The target is a SleB domain-containing cell wall hydrolase from Eubacteriales, possibly a single domain of the full protein. Its binding site spans loops, strands and helices, mixing aromatic side chains with charged and polar ones.

Target sequence: MLIIIKEELIMGYGDPLNSTNDLKDRSQTDLIARMLYSEARGESDQGRRGCGYVVRNRMAKNSSEFGGNSYSGVILKKYSFEGMTTESALKPDINSTAWKECLELAQKFFLNPDSIVNPIGTCLWFVTNSLYKNKIKKSGSTESYTFNGRDYVKVTEKKVIGGHTFFKVQGY

Starting minibinder, 63 residues: DEERFSRALRRAIRRVRASGDYSSMGPDFLPAVAFALRDDGVDDDDLDDLFDDELDAILEEER

Here is the predicted structure of the unmutated complex.
């Protein structure tokens, strides 16, 4: 049986793509890089590490809600990473410093994830700081987050890094 | 009961879309659906089956 990793053998990382359907053929390193670039290209190294560790924390849950226990499964899960549907993910500026940094970090995530100190504990989501503020309700030191604009669930873990709030809620 | 789960999933999706949170491509969508299903009594094992097998099909129908 041919080991079907042909796409990984033929790729230029960040090669321009015409549609999100083309992402399914990219290597896992390429997908990690595109996710980091599209979601965090303007963030610090720590902020990018946080976004990568949301993926790893989701892999550890190994649920179908999050796309299973692989980078590609998690990153390509519909509705999970808004950046993956944007031009930034499909056609990153591969000559930019931000892309090169995201690619280098992606290679570490794929080949040697233990070399990356996890800055977000077990958090499973990230959103912008402004979105987070608009979707929480406070009671003393307790924050509760709404996914649907109506029902609130207790936030059990939170970390702010740069422009992102990383968090986890009760029940996960 | 597949029929019960399909009805619960469709109802959950409609409730989430009706809430005014329109980021159907955003990170809130799937957890919103998951919590709506939990409110309807769907346990975690059944949630996993629903998210694996039926979600994309129902979303295409409901477009």
């Amino acid at each position: 049986m041919l080991i079907i990793i042909k796409e990984e053998l033929i790729m230029g990382y960040g090669d321009p793509l015409n549609s999100t359907n083309d992402l399914k053929d990219r290597s896992q390193t390429d997908l990690i890089a595109r996710m980091l670039y599209s979601e965090a290209r303007g963030e610090s190294d720590q902020g990018r590490r946080g976004c990568g560790y949301v993926v790893r924390n989701r892999m550890a849950k190994n649920s179908s809600e999050f796309g299973g226990n692989s980078y590609s499964g998690v990153i390509l899960k519909k509705y999970s990473f808004e950046g993956m549907t944007t031009e930034s993910a499909l056609k990153p500026d591969i000559n930019s410093t931000a892309w090169k940094e995201c690619l280098e970090l992606a290679q570490k995530f794929f080949l040697n994830p233990d070399s990356i100190v996890n800055p977000i504990g077990t958090c499973l989501w990230f959103v912008t700081n402004s979105l987070y503020k608009n979707k929480i309700k406070k009671s003393g030191s307790t924050e509760s987050y709404t996914f649907n604009g109506r029902d609130y669930v207790k936030v059990t873990e939170k970390k702010v890094i740069g422009g992102h709030t990383f968090f986890k809620v009760q029940g996960y | 009961d597949e029929e019960r789960f399909s009805r619960a999933l469709r109802r959950a999706i409609r409730r989430v879309r009706a809430s005014g949170d329109y980021s159907s491509m955003g990170p809130d969508f799937l957890p919103a659906v998951a919590f709506a299903l939990r409110d309807d009594g769907v346990d975690d094992d059944d949630l996993d089956d629903l998210f694996d097998d039926e979600l994309d099909a129902i979303l295409e129908e409901e477009r």

All structures and binding outcomes here are predicted by computation, not measured. Each trial edits the baseline, the best binder so far.

## Trial 1

Q: What does A34K do to predicted affinity?

A: It lowers it. Ala34, in binder helix 2, only grazes the target's Glu65 and Tyr172. The variant has no reliable pose, so poor room for lysine is only a guess.

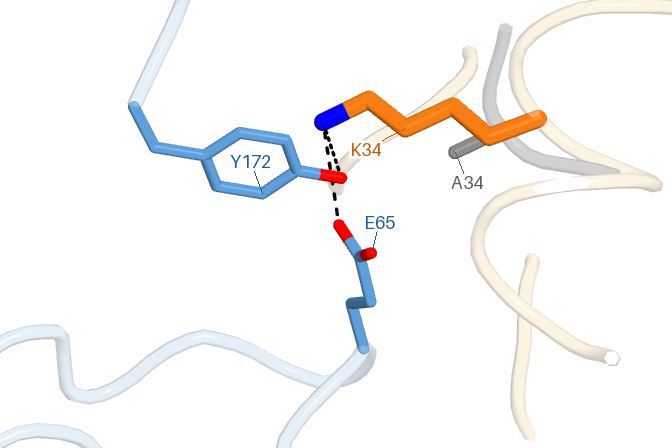
A34K near target Glu65 and Tyr172, with the old side chain gray, the new one orange and target residues blue. Each close-up shows one of several predicted models, with close polar atoms joined by dashes; the description keeps to bonds found in a majority of the models.

## Trial 2

Q: Suppose M25D, L30I and L47I are introduced. What happens to predicted binding?

A: It decreases, and the pose becomes uncertain. The binder's loop residue Met25 and helix 2 residue Leu30 both rest on target Tyr79, while its Leu47 has no steady contact. Adding charge or branching may disturb that packing, but no edit is isolated.

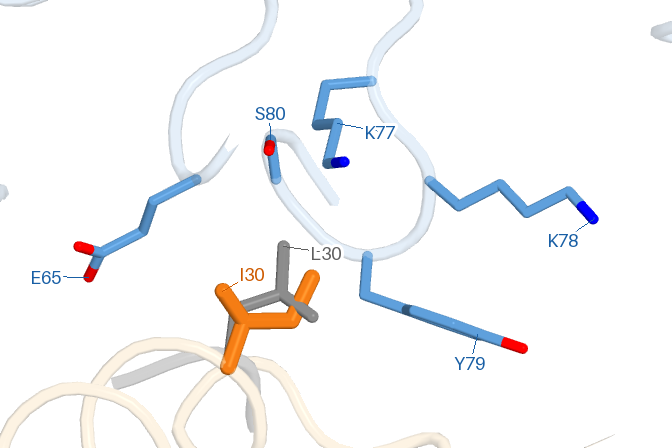
L30I near target Lys77 and Tyr79.

## Trial 3

Q: Is A36E a predicted gain or loss?

A: A gain, and the new baseline. Binder Ala36, in helix 2, has no steady contact, whereas glutamate hydrogen-bonds to target Asn148 and forms a salt bridge with Arg150. Binder Arg38 also gains a hydrogen bond to target Tyr172. These apparently outweigh losses elsewhere, including binder Ser19's bond to Asn148.

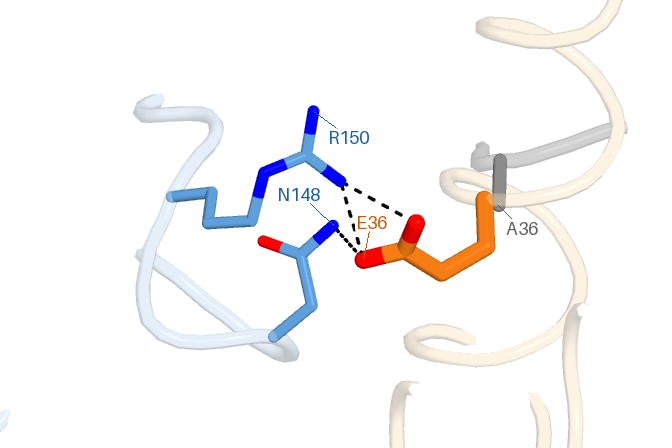
A36E near target Asn148 and Arg150.

## Trial 4

Q: Does R38F enhance predicted binding?

A: No, it greatly reduces it, leaving no dependable pose. Phenylalanine cannot supply the side-chain hydrogen bond that binder Arg38 offers target Tyr172, which may explain the drop.

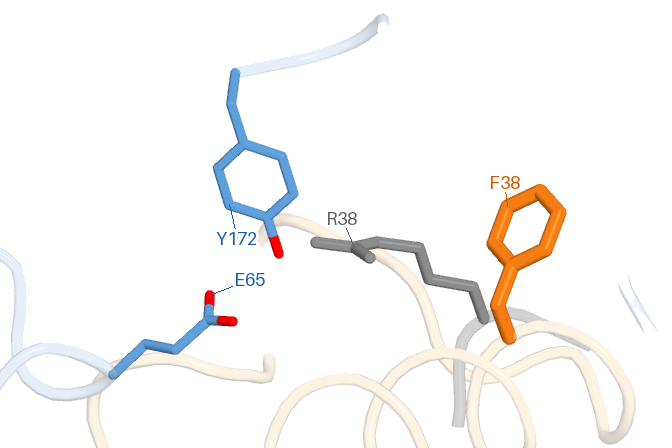
R38F near target Glu65 and Tyr172.

## Trial 5

Q: How does D48L affect predicted affinity?

A: It lowers it. Asp48, in binder helix 3, hydrogen-bonds to target Ser64, which leucine merely brushes. Binder Phe51 also loses its contacts, suggesting that the aspartate positions the neighboring loop.

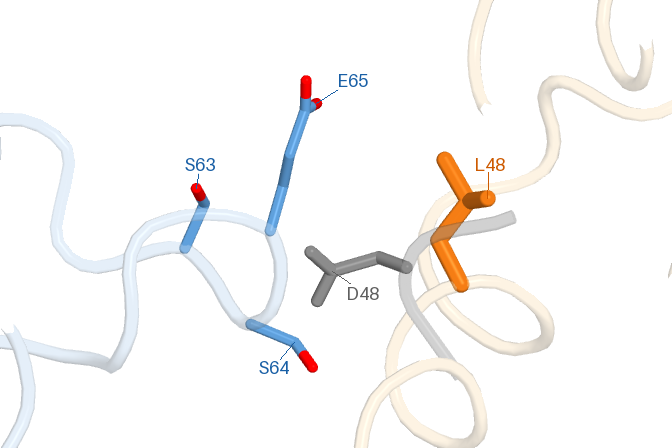
D48L near target Ser63, Ser64 and Glu65.

## Trial 6

Q: What happens to predicted binding with D39E?

A: It decreases sharply, with no trustworthy pose. Asp39, in binder helix 2, already lies near the target's acidic Asp151, and a longer acid may worsen the repulsion.

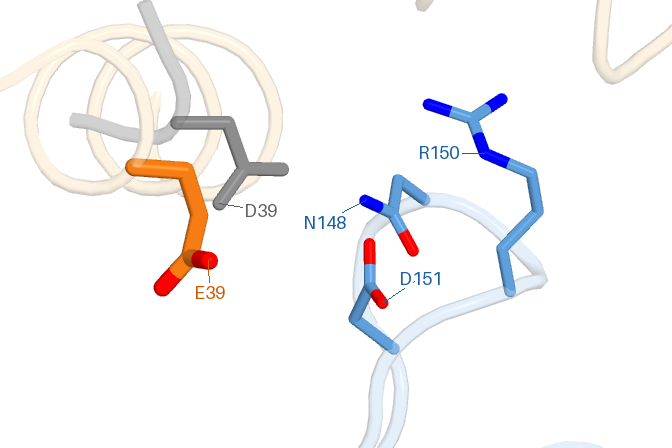
D39E near target Arg150 and Asp151.

## Trial 7

Q: Would you call S24E a predicted gain or loss?

A: A gain, and it is kept. Ser24, in a binder loop, has no steady contact, but glutamate reaches far enough to lie against target Tyr79. Binder Arg63 also ceases to sit near the like-charged target Lys78. Either change could help.

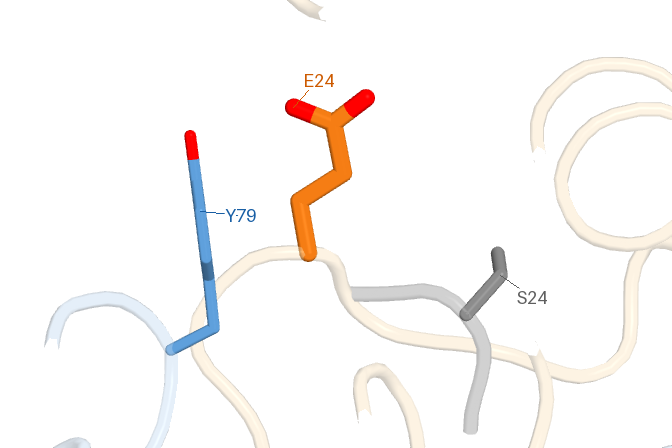
S24E near target Tyr79, with the old binder laid onto the new pose.

## Trial 8

Q: Do E24A, P27E and D48Q enhance predicted binding?

A: No, they reduce it greatly, and no clear pose emerges. In the baseline, binder Glu24 touches target Tyr79, Pro27 touches target Val127, and Asp48 bonds to target Ser64. Disturbing any of these could be responsible.

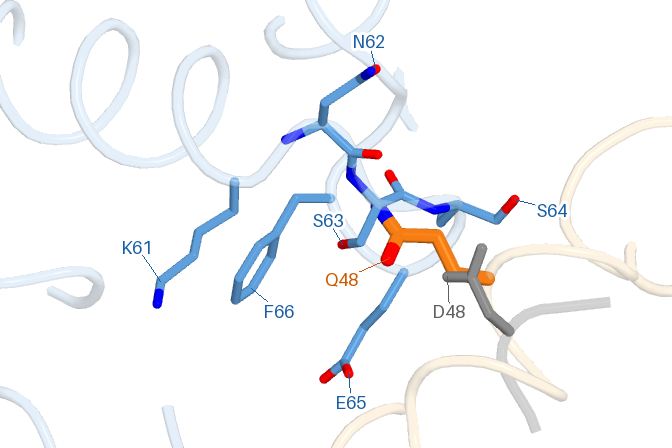
D48Q near target Ser63, Ser64 and Glu65, with the variant laid onto the earlier pose.

## Trial 9

Q: What does L59I do to predicted affinity?

A: It raises it, and joins the baseline. Both side chains pack against target Tyr79 from binder helix 4, so the contacts do not explain the improvement.

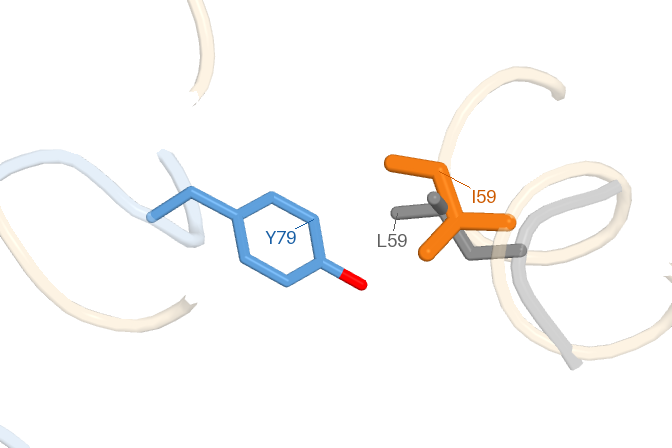
L59I near target Tyr79.

## Trial 10

Q: Suppose M25P, A34K and F51I go in together. What happens to predicted binding?

A: It falls steeply, and the pose shifts. Binder Pro25 keeps target Tyr79 but loses methionine's contact with Thr85, and binder Lys34 only skims target Glu65. Binder Ile51 loses phenylalanine's hold on target Ser64, Glu65 and Lys77. The blame cannot be apportioned.

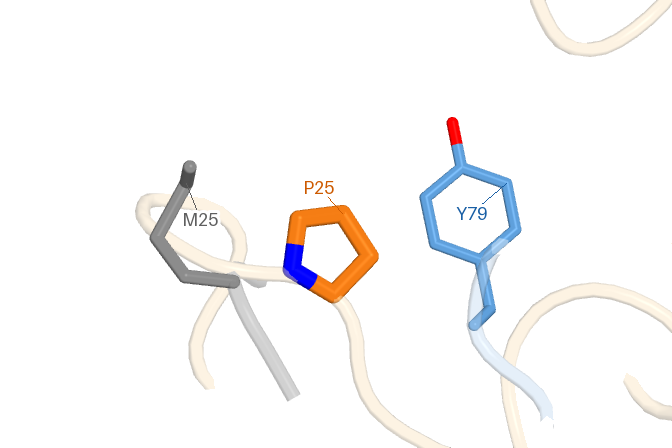
M25P near target Tyr79, with the old binder laid onto the new pose.

## Trial 11

Q: Are S23A, F29M and E36L together a predicted gain or loss?

A: A large loss, without a reliable pose. Leucine cannot reproduce binder Glu36's polar links to target Asn148 and Arg150. However, the binder also gives up the Phe29 ring on target Tyr79 and the Ser23 hydroxyl near target Glu82, so the cause stays open.

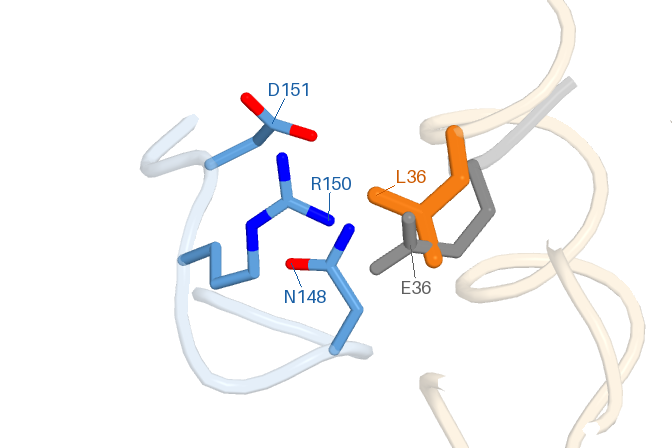
E36L near target Asn148 and Arg150, with the variant laid onto the earlier pose.

## Trial 12

Q: Does D39R enhance predicted binding?

A: No, it is essentially unaltered, and the baseline stands. Binder Asp39 pairs with target Arg150 while sitting near Asp151. Arginine pairs with Asp151 while sitting near Arg150, seemingly trading one attraction and repulsion for another.

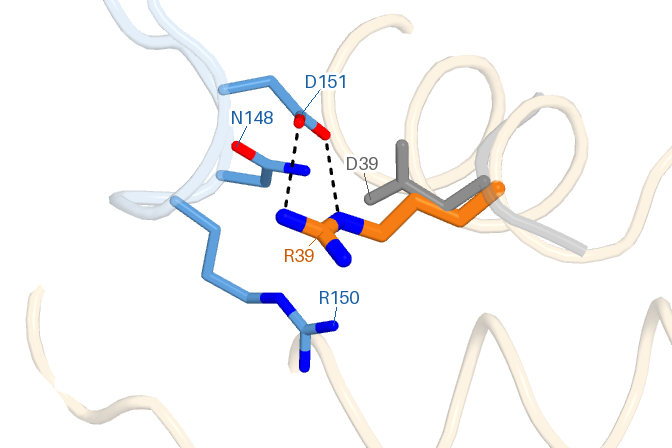
D39R near target Arg150 and Asp151.

## Trial 13

Q: What does F51I alone do to predicted affinity?

A: It lowers it greatly, and the pose is unresolved. Binder Phe51 covers target Ser64 and Glu65 while its backbone bonds to Lys77. A smaller, branched side chain probably cannot seat this loop as well.

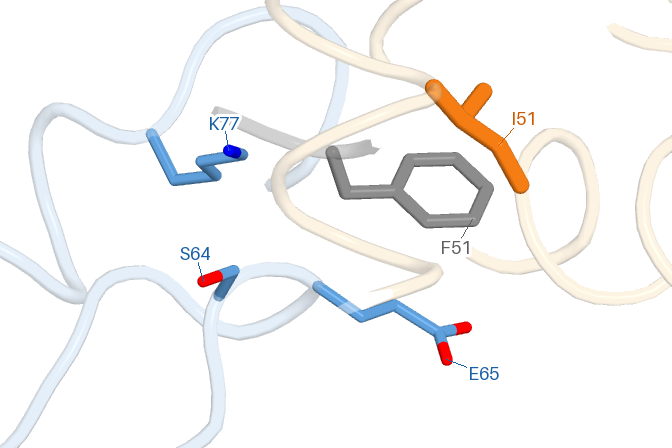
F51I near target Ser64, Glu65 and Lys77, with the variant laid onto the earlier pose.

## Trial 14

Q: With M25I, E36Q and D56W, what happens to predicted binding?

A: It drops sharply, with no credible pose. The binder loses the charges that pair Glu36 with target Arg150 and Asp56, in helix 4, with target Lys78. Its Met25, which spans target Tyr79 and Thr85, is shortened too. Any of these might matter.

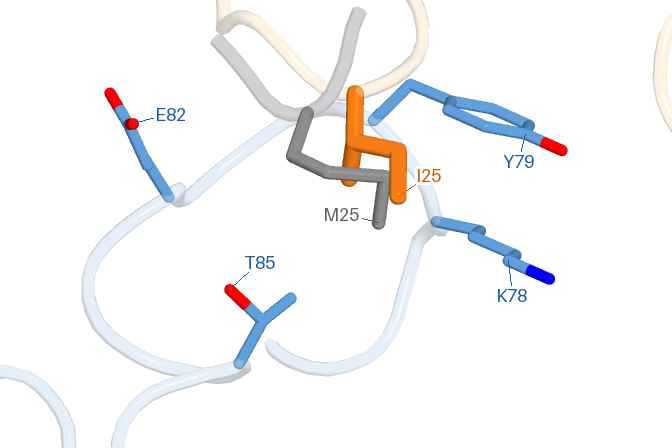
M25I near target Tyr79 and Thr85, with the variant laid onto the earlier pose.

## Trial 15

Q: Is the D28Q, D39R and L47I variant a predicted gain or loss?

A: A gain, and all three are kept. In binder helix 2, Gln28 gives up aspartate's salt bridge with target Lys135 and contact with Phe147, but keeps the Tyr145 hydrogen bond and reaches Leu131. Binder Arg39 pairs with target Asp151, while position 47 still has no steady contact. D39R alone makes little difference, so the benefit presumably involves the other edits.

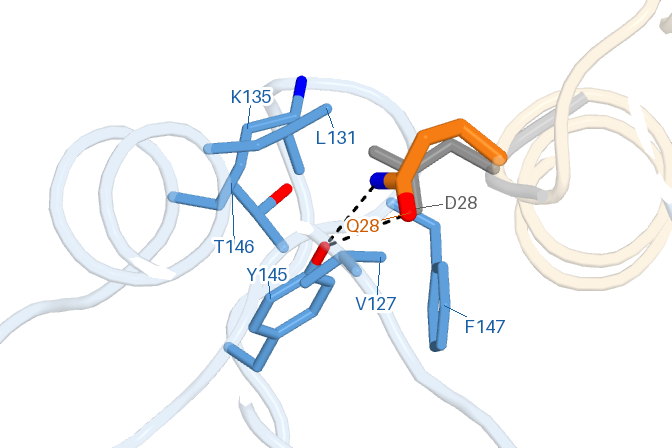
D28Q near target Leu131, Lys135 and Tyr145.

## Trial 16

Q: Do R38A, D56N and E60M enhance predicted binding?

A: No, they greatly reduce it, leaving the pose uncertain. Alanine cannot make binder Arg38's bond to target Tyr172, and asparagine cannot make binder Asp56's salt bridge with target Lys78. Binder Glu60 hardly touches the target, making it a less obvious suspect.

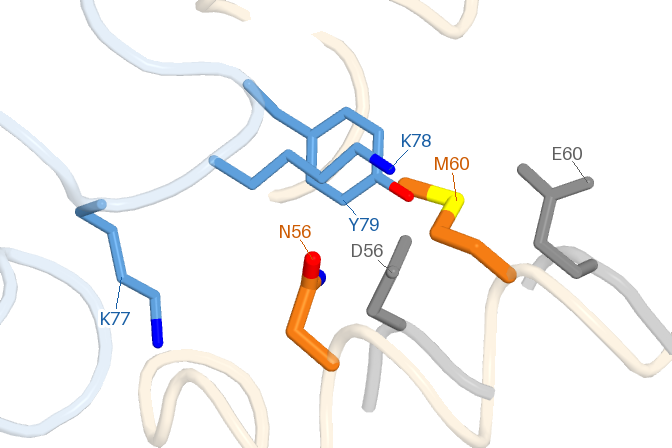
D56N and E60M near target Lys78 and Tyr79, with the variant laid onto the earlier pose.

## Trial 17

Q: What does F51I do to the current baseline's predicted affinity?

A: It lowers it greatly. Binder Ile51 touches target Glu65 but loses Ser64 and the backbone bond to Lys77. Binder Asp48 now lies near the like-charged Glu65. Hydrophobicity alone seems insufficient here.

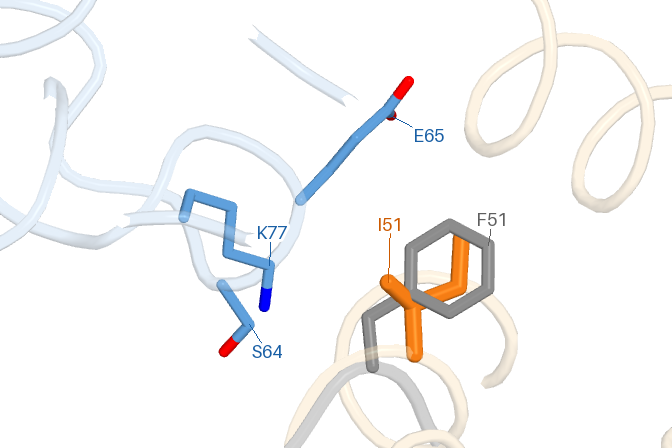
F51I near target Ser64, Glu65 and Lys77.

## Trial 18

Q: If F51N is introduced, what happens to predicted binding?

A: It decreases sharply. Binder Asn51 makes no steady contact, and binder Asp48 loses part of its grip on target Ser63 and Ser64. A new salt bridge from binder Asp52 to target Lys77 apparently cannot make up for the missing ring.

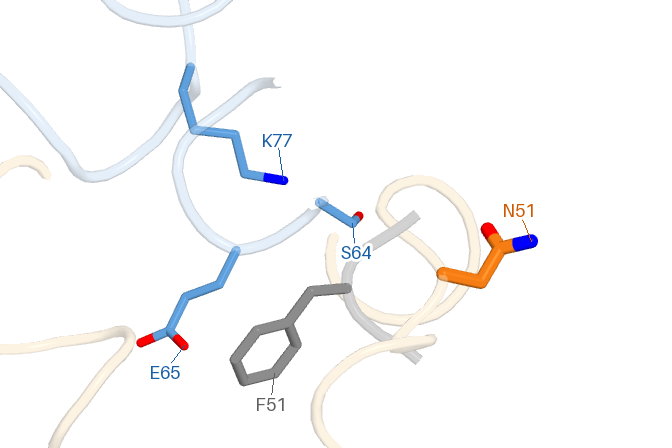
F51N near target Ser64, Glu65 and Lys77.

## Trial 19

Q: Are P27I, E36Q and F51H together a predicted gain or loss?

A: A large loss, with no dependable pose. The binder's Pro27 lies lightly against target residues including Trp125, its Glu36 pairs with target Arg150, and its Phe51 covers target Ser64 and Glu65. Added bulk, lost charge or histidine's smaller, polar ring could each contribute.

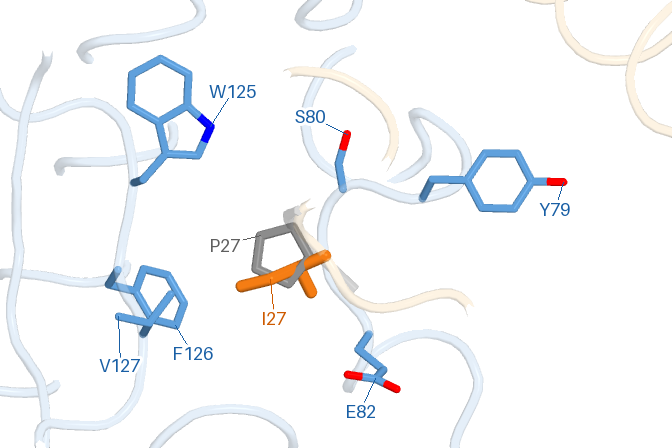
P27I near target Tyr79, Trp125 and Val127.

## What the target wants

The best design comes from trial 15 and carries S24E, D28Q, A36E, D39R, L47I and L59I. It is predicted to bind far better than the start, with a confidently modelled interface.

Final sequence: DEERFSRALRRAIRRVRASGDYSEMGPQFLPAVAFELRRDGVDDDDIDDLFDDELDAIIEEER

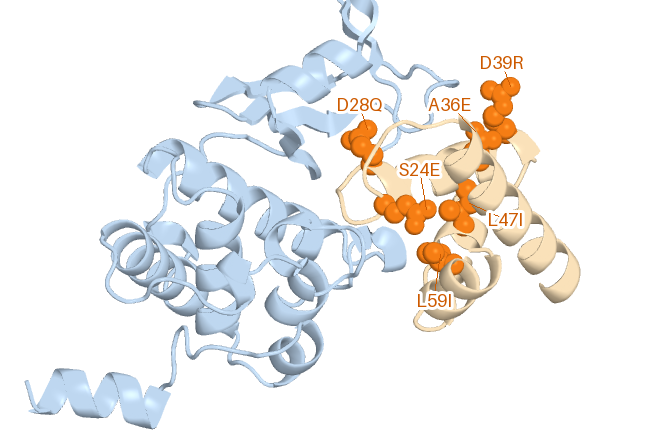
The final complex, with the target pale blue, the binder pale orange and side chains that differ from the start as orange spheres.

The predictions favor nonpolar packing around two aromatic patches. Binder Met25, Phe29, Leu30 and Ile59 surround target Tyr79, while binder Pro31, Ala32 and Phe35 cover target Phe147. Most of these positions are not tested singly. Glutamate is favored at binder position 24, although its Tyr79 contact is not steady in the final model.

Around these patches, the predictions favor matched polar groups: binder Glu36 for target Asn148 and Arg150, Arg38 for target Tyr172, and Asp48 for target Ser64. Binder Asp56 pairs with target Lys78, and Gln28 bonds to target Tyr145, though both change only in combinations. Binder position 39 accepts aspartate or arginine.

Above all, the predictions favor keeping binder Phe51, since every replacement tried fares far worse. They also argue against lysine at binder position 34, phenylalanine at 38, glutamate at 39 and leucine at 48.